The site on DNA exonuclease VII poses a mixed chemical problem: a short stretch of helix and the loop before it put greasy leucine and valine side chains right beside lysines, threonines and a glutamine. A binder has to cover the hydrocarbon without stranding the polar groups. All structures and binding effects here are a model's educated guesses, not measurements.

Target: MKRLTATQVKLVRVKIAAEQGNRCALCGGQFGIKAPLDPVLDHCHTTGSVRGVLHRGCNSLLGKVENNGPRYGVRDMLAFCGGLANYLRKHMTNITGYLHPTHKTEDEKRLLRNSRARKSRALKKKETP

Starting minibinder, 94 residues: WDEEQEDLADELEMLMAIFESDSSDEVLMEVLEIAYEDARERASRSSDDDDELIKIIREIIKALRELMKMLRRGDRDFKELIEELRRLARRLRS

Here is the predicted structure of the unmutated complex.
Amino acid sequence: MKRLTATQVKLVRVKIAAEQGNRCALCGGQFGIKAPLDPVLDHCHTTGSVRGVLHRGCNSLLGKVENNGPRYGVRDMLAFCGGLANYLRKHMTNITGYLHPTHKTEDEKRLLRNSRARKSRALKKKETP
Amino acid sequence: WDEEQEDLADELEMLMAIFESDSSDEVLMEVLEIAYEDARERASRSSDDDDELIKIIREIIKALRELMKMLRRGDRDFKELIEELRRLARRLRS
């Protein structure tokens, strides 16, 4: 197993990014110049294996998922991640027909703001007859 | 053979592999800049007593500079310079 030098990391990053079509191996988006869209060479924190080139932001999020999965009781990380895209895609529209009681729509948020403003003005009117 | 010489030879082989792929001018220029700066840094830290290594590094710098000039003018006929880099990599490993 060959350990890369710092310069070799830079060369391998450029090579792998080119092989990936200048796109992040995780999200498929093109690389930018500045963080968090700049390319980084990803590695497995358990084995040290170089894996691919990701956006800086995608790499950071992947690390959080990998490091925190067990703490949240995720026993099968691959099953969790493999289901994630399909689950989110399926629920891009409200297919259940329900709204959770903690959620407020944009109209409800607007109405609440207007109600609070009217109540505040009414309270001030009582204080100054 | 020296670990530093082996590392430099590996870098040249990585560079040559990128040039043999179907890479854009931007990719080729980026890897040339990386390799050029590394070779200059190695030259600056080399002992004056290591004449053979210093000669090889200076030839690498010259070849890399010529490749950059070729890319800037749109010339992609790299075969001769890539073969020169291959010969230099073999000298580093010998």
């Amino acid at each position: 197993m060959k350990r890369l030098t710092a310069t070799q990391v830079k060369l391998v990053r450029v090579k792998i990014a080119a092989e990936q079509g200048n796109r992040c191996a995780l999200c498929g988006g093109q690389f930018g110049i500045k963080a968090p869209l700049d390319p980084v060479l990803d590695h497995c924190h358990t084995t040290g294996s170089v894996r691919g080139v990701l956006h800086r932001g995608c790499n950071s999020l992947l690390g959080k998922v990998e490091n925190n999965g067990p703490r949240y009781g995720v026993r099968d990380m691959l099953a969790f991640c493999g289901g994630l895209a399909n689950y989110l895609r399926k629920h891009m529209t409200n297919i259940t027909g329900y709204l959770h009681p903690t959620h407020k729509t944009e109209d409800e948020k607007r109405l609440l703001r207007n109600s609070r403003a009217r109540k505040s003005r009414a309270l001030k009117k009582k204080e100054t007859p | 053979w020296d670990e530093e010489q082996e590392d430099l030879a590996d870098e040249l082989e990585m560079l040559m592999a990128i040039f043999e792929s179907d890479s854009s001018d931007e990719v080729l220029m980026e890897v040339l800049e990386i390799a050029y700066e590394d070779a200059r840094e190695r030259a600056s830290r080399s002992s004056d007593d290591d004449d053979e290594l210093i000669k090889i590094i200076r030839e690498i710098i010259k070849a890399l500079r010529e490749l950059m000039k070729m890319l800037r003018r749109g010339d992609r006929d790299f075969k001769e310079l890539i073969e020169e880099l291959r010969r230099l990599a073999r000298r580093l490993r010998s």

The binder presents its first two helices to the site. Mutations are always in the binder, and each variant is built on the running best.

## Variant 1: Ile18Leu + Met70Arg

Ile18 rests against target Lys15, while Met70, in helix 3, has no lasting target contact. This variant is predicted to engage the target about as strongly as the starting design, which stays the running best. Leu18 meets the same lysine, as suits a swap between isomers, though binder Val27 loses target Ala18.

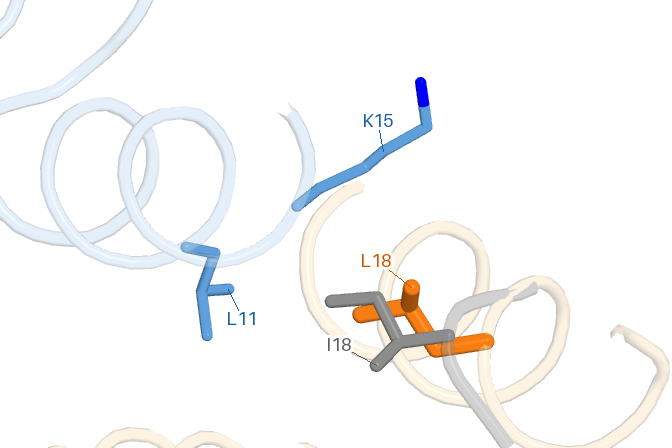
Ile18Leu near target Leu11 and Lys15, with the old side chain gray, the new one orange and target residues blue. Here and below, any dashes link polar atoms that lie close in one sampled model; a bond that most other predictions lack is treated as absent in the text.

## Variant 2: Gln5Glu + Glu11Asp

Gln5 is off the interface, and Glu11 lies against target Thr7, Gln8 and Leu11. The modelled effect is to improve binding, so both mutations carry forward. Asp11 hydrogen-bonds to target Thr5 and Gln8 while still touching Thr7, and a backbone hydrogen bond to Gln8 shifts from binder Asp7 to Asp10. The shorter side chain probably places its carboxylate better, although Gln5Glu may contribute.

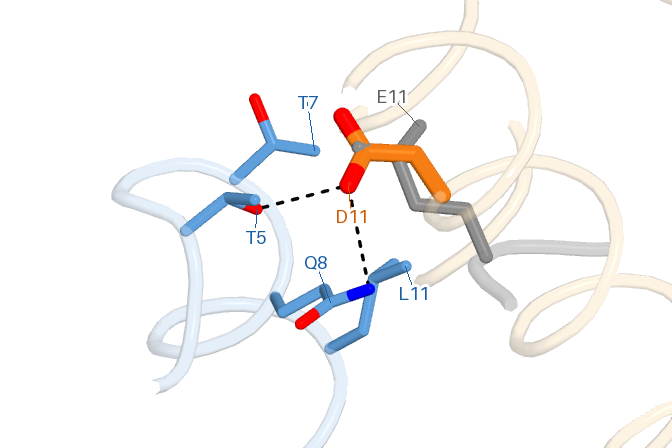
Glu11Asp with target Thr5, Thr7, Gln8 and Leu11.

## Variant 3: Asp10Glu + Met14Val + Ile34Thr

Asp10 makes that backbone bond, Met14 covers target Gln8, Leu11 and Val12, and Ile34 sits on target Lys10 and Leu11. With these mutations, the binder's hold is expected to loosen sharply. No reliable pose emerges. Valine is shorter than methionine and threonine more polar than isoleucine, so poorer coverage of Leu11 is a plausible cause.

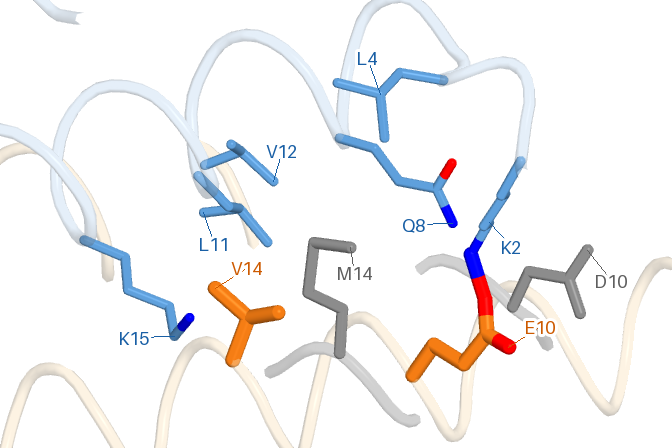
Met14Val and Asp10Glu near target Gln8, Leu11 and Val12.

## Variant 4: Asp7Glu + Val31Tyr

Asp7 touches target Thr5, and Val31 contacts target Leu11 and Val14. The prediction is a much looser binder than the running best. Its placement is too uncertain to read contacts from. The large ring may not fit these particular surroundings, but the pair cannot be separated here.

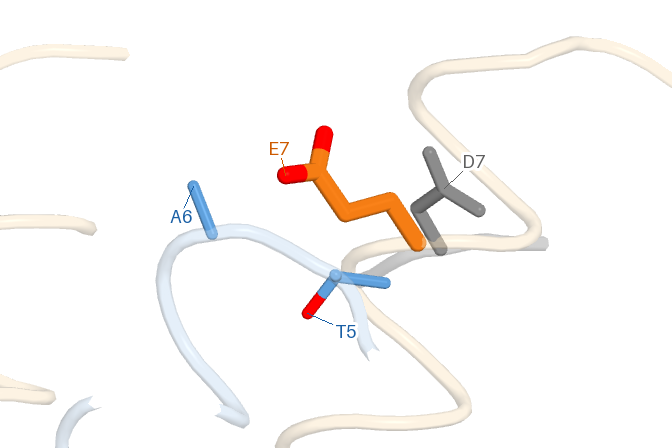
Asp7Glu near target Thr5 and Ala6, with the variant laid onto the earlier pose.

## Variant 5: Asp11Thr + Ile18Tyr + Asp38Gln

Asp11 hydrogen-bonds to target Thr5 and Gln8, Ile18 meets target Lys15, and Asp38 hydrogen-bonds to target Thr7. The variant is computed to engage the target far less strongly, with no dependable docking. Losing both carboxylates beside the threonine hydroxyls could explain that, as could the bulk at 18.

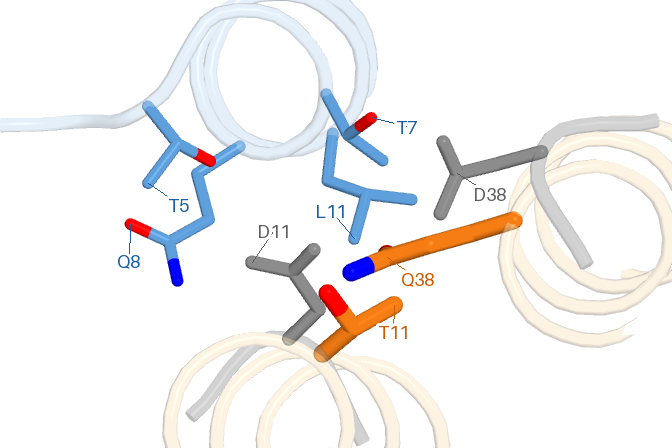
Asp11Thr and Asp38Gln near target Thr5, Thr7 and Gln8.

## Variant 6: Asp11Ala + Ile18Gln + Asp38Ser

This changes the same residues: the aspartates at the target's threonines and the isoleucine at its Lys15. Predicted binding drops steeply, and the pose is unresolved. Small replacements at 11 and 38 do no better, which suggests missing chemistry more than crowding.

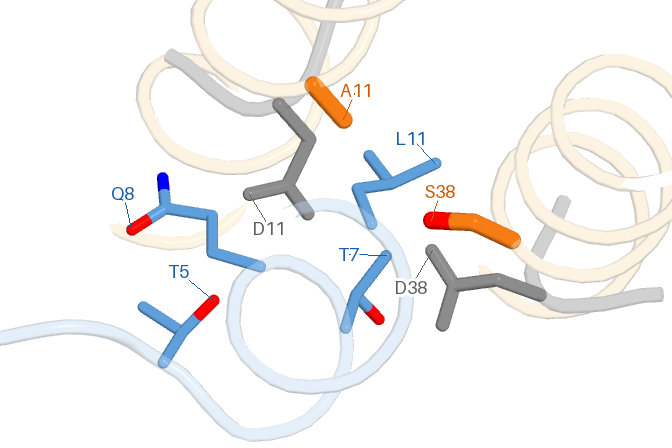
Asp11Ala and Asp38Ser near target Thr5, Thr7 and Gln8.

## Variant 7: Glu30Arg + Val31Thr

Glu30 leans on target Val14, and Val31 on target Leu11 and Val14. With this pair, the modelled grip loosens. Both new residues keep the same partners, so contacts alone don't explain it. Threonine may pay for burying a hydroxyl, and arginine may be repelled by nearby target Arg13.

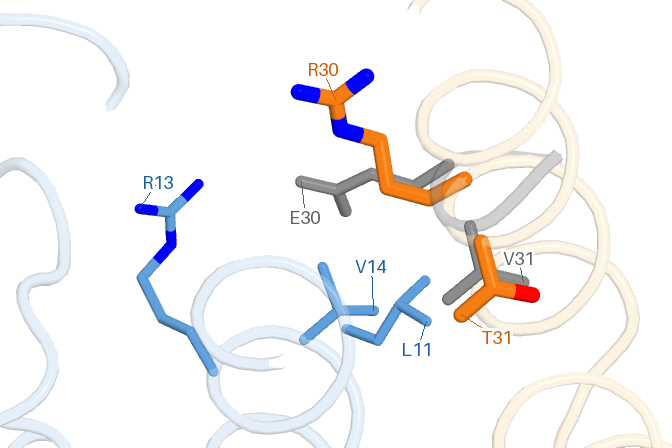
Val31Thr and Glu30Arg with target Leu11, Arg13 and Val14.

## Variant 8: Asp11Gln + Leu15Phe + Ile34Leu

Asp11 bonds to target Thr5 and Gln8, binder Leu15 only grazes target Leu11, and Ile34 contacts target Lys10 and Leu11. The forecast is far looser binding, without a trustworthy pose. Glutamine is longer than aspartate and uncharged, so it may miss those bonds, while the other changes could disturb the fit around Leu11.

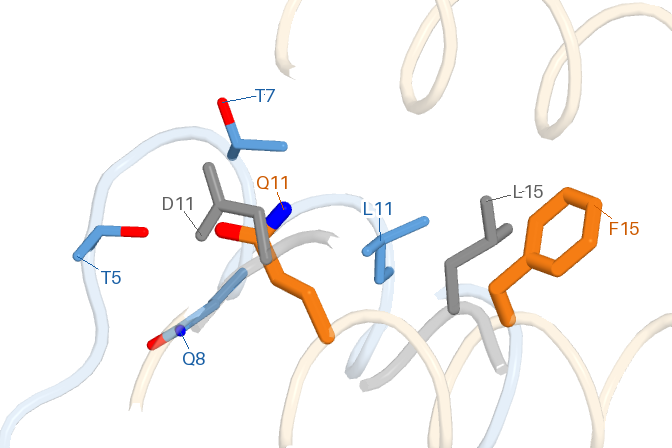
Asp11Gln and Leu15Phe near target Thr5, Thr7, Gln8 and Leu11.

## Variant 9: Trp1Ser + Phe19Leu + Ala43Val

These residues, at the N-terminus and in helices 1 and 2, have no steady hold on the target. The variant is predicted to engage it more strongly and becomes the running best. The replacements stay off the interface too, so contacts offer no explanation. An effect on the binder's own fold is possible.

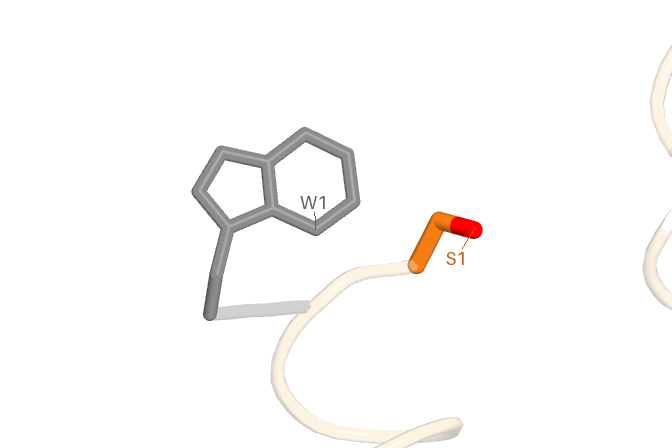
Trp1Ser, with the old binder laid onto the new pose and no target residue close enough to draw.

## Variant 10: Asp7Glu + Asp10Ala

Asp7 touches target Thr5, while Asp10 has a salt bridge to target Lys2 and the backbone bond to Gln8. Computed binding improves, and both mutations are kept. Glu7 still meets Thr5, and Ala10 keeps the backbone bond, so the salt bridge looks dispensable. Both new residues favor helices more than aspartate does, which may steady helix 1.

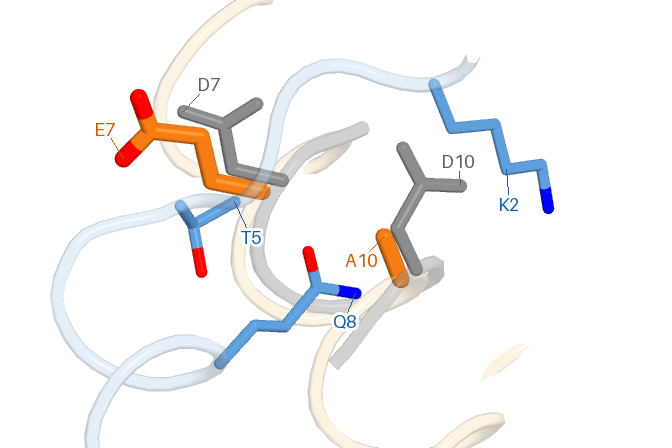
Asp10Ala and Asp7Glu with target Lys2, Thr5 and Gln8.

## Variant 11: Val31Tyr + Leu64Ile

Val31 sits on target Leu11 and Val14, and Leu64, in helix 3, is away from the interface. With both mutations, the hold should slacken greatly, according to the model. There is no convincing pose. Tyr31 is shared with variant 4, but again comes with a second change, so its own effect is uncertain.

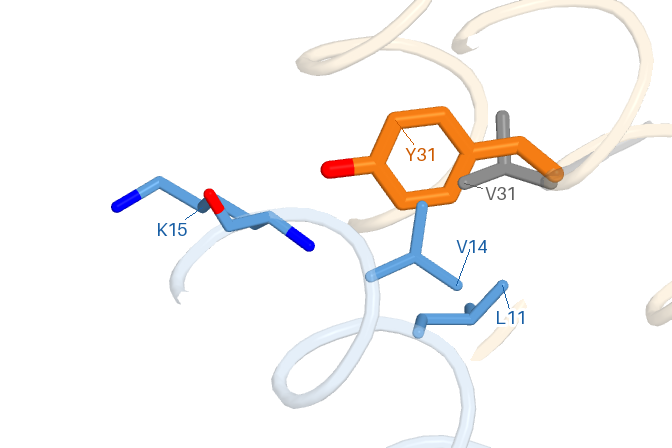
Val31Tyr near target Leu11, Val14 and Lys15.

## Variant 12: Val31Ile + Ile34Met

Both old residues touch target Leu11, with Val31 also reaching Val14 and Ile34 reaching Lys10. The binder comes out much looser in the prediction. Ile31 keeps valine's partners and binder Ile18 settles against target Lys15, but Met34 trades Leu11 for Val14. Isoleucine's branched shape may matter at 34, beyond simply being hydrophobic.

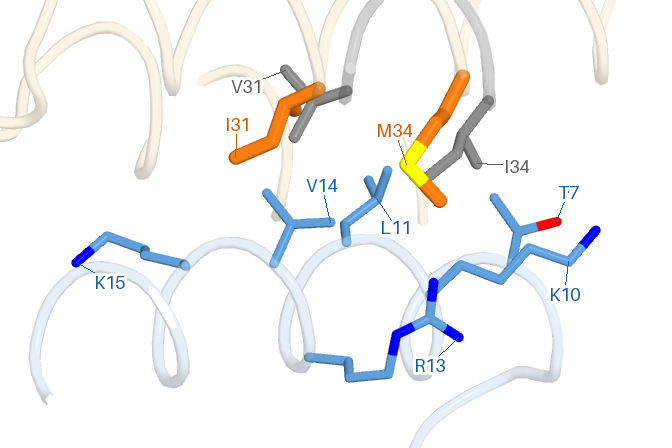
Ile34Met and Val31Ile with target Lys10, Leu11 and Val14.

## Variant 13: Ile18Met + Val27Leu

Ile18 now only brushes target Leu11 and Lys15, and Val27 skims target Val14 and Ala18. This variant is modelled to engage less strongly than the running best. Met18 makes fuller contact with Leu11 and Lys15, while Leu27 stays marginal. The contacts don't account for the loss, though immobilizing a flexible methionine may cost something.

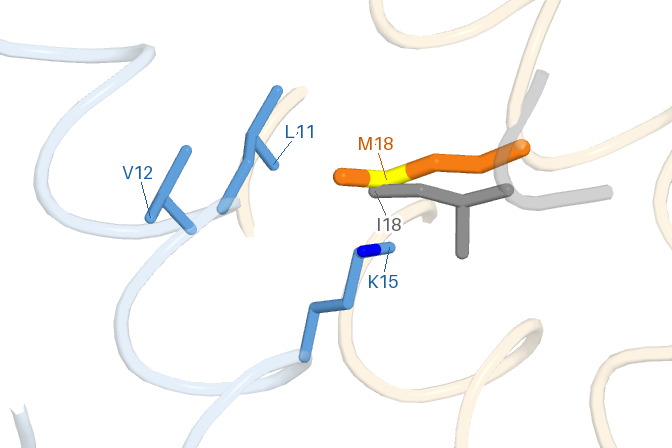
Ile18Met with target Leu11, Val12 and Lys15.

## Variant 14: Asp11Tyr + Met14Gln + Asp38Leu

Asp11 and Asp38 hydrogen-bond to target Thr5 and Thr7 respectively, and Met14 spans target Gln8, Leu11 and Val12. The expected effect is a large reduction in binding, and no pose is credible. The chemistry is probably backwards, with bulky, greasy groups facing hydroxyls and an amide facing hydrocarbon.

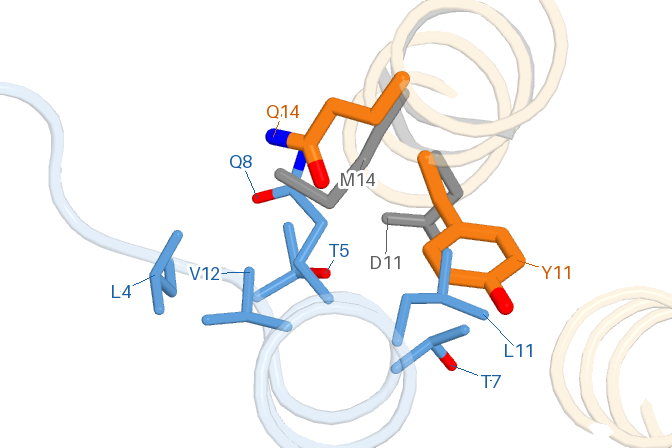
Asp11Tyr and Met14Gln near target Thr5, Thr7, Gln8, Leu11 and Val12, with the variant laid onto the earlier pose.

## Variant 15: Ile18Leu + Val31Tyr + Glu52Arg

Ile18 lightly touches target Leu11 and Lys15, Val31 contacts target Leu11 and Val14, and Glu52, in helix 3, is off the interface. With these mutations, the predicted hold tightens, and all three carry forward. Leu18 sits properly against Leu11 and Lys15, and Tyr31 extends valine's coverage to Lys15, whose hydrocarbon stem suits an aromatic ring. Given variants 1, 4 and 11, leucine and tyrosine may work best together, though Arg52 could also matter.

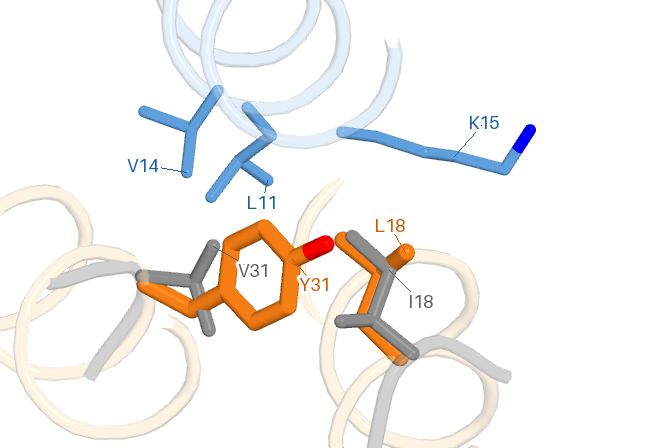
Val31Tyr and Ile18Leu with target Leu11, Val14 and Lys15.

## Variant 16: Glu7Leu + Tyr31His

Glu7 touches target Thr5, and Tyr31 covers target Leu11, Val14 and Lys15. The computed verdict is far looser binding, with no settled pose. Histidine's smaller, more polar ring probably covers that patch poorly, and leucine may be a poor neighbor for Thr5.

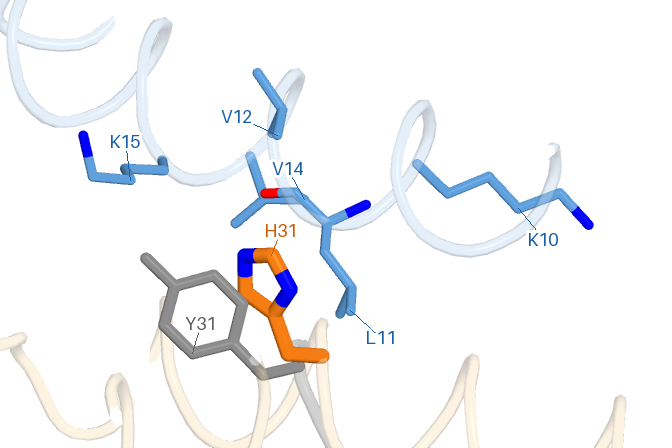
Tyr31His near target Leu11, Val14 and Lys15, with the variant laid onto the earlier pose.

## Variant 17: Leu8Thr + Leu64Ile

Neither binder leucine makes lasting contact with the target. The variant is predicted to engage about as strongly as the running best and is not kept. Both positions stay off the interface, and a new salt bridge from binder Asp38 to target Lys10 brings no clear gain. Ile64 being tolerated here makes it a less likely culprit in variant 11.

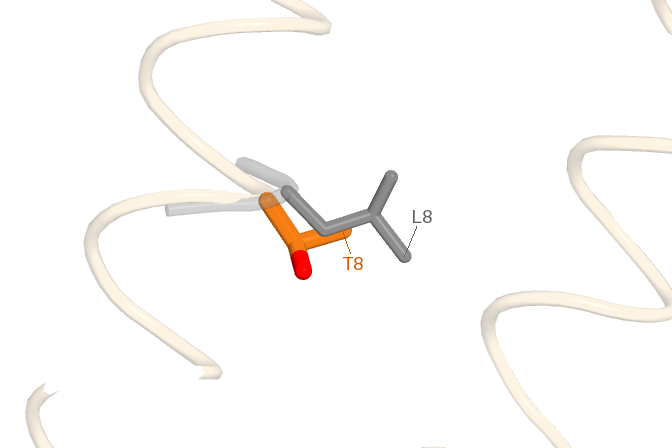
Leu8Thr, with no target residue close enough to draw.

## Variant 18: Ala10Ser + Ser24Asp

Ala10 has the backbone bond to target Gln8, and Ser24 sits in a loop clear of the target. The modelled effect on binding is essentially nothing, so the running best stands. Ser10 and binder Asp11 both hydrogen-bond to Gln8, and Val27 regains target Ala18. Exposed hydrogen bonds compete with water, which may be why they add so little.

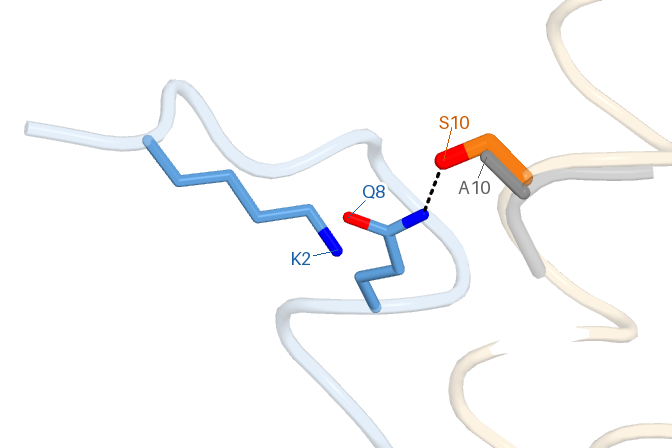
Ala10Ser with target Lys2 and Gln8.

## The overall best

Variant 15, which includes the mutations from variants 2, 9 and 10, is the best design. It has a confidently modelled interface and is predicted to bind far better than the start.

Final sequence: SDEEEEELAADLEMLMALLESDSSDEVLMEYLEIAYEDARERVSRSSDDDDRLIKIIREIIKALRELMKMLRRGDRDFKELIEELRRLARRLRS

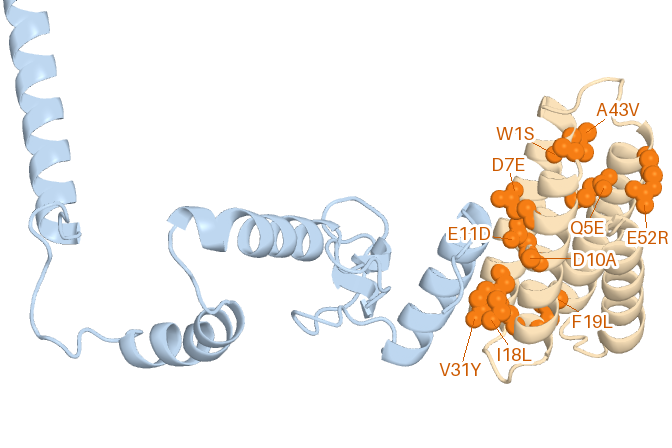
The final complex, with the target pale blue, the binder pale orange and side chains changed from the start as orange spheres.

The predictions favor hydrophobic cover around target Leu11. Binder Met14 reaches on to Val12, Ile34 to Lys10, and Leu18 and Tyr31 to Lys15, with Tyr31 and Glu30 also meeting Val14. Tyrosine at 31 is favored only in the company of Leu18 and Arg52.

At the polar end, they favor short carboxylates: binder Asp11 for target Thr5 and Asp38 for target Thr7. Glu7 and a small residue at 10 complete that edge, with no apparent need for a salt bridge to target Lys2.

The changes to avoid are replacing those aspartates, putting smaller or more polar residues at 14, 31 or 34, and swapping Ile34 for another hydrophobic shape. These mutations all came in combinations, so the computed pattern is firmer than the verdict on any single residue.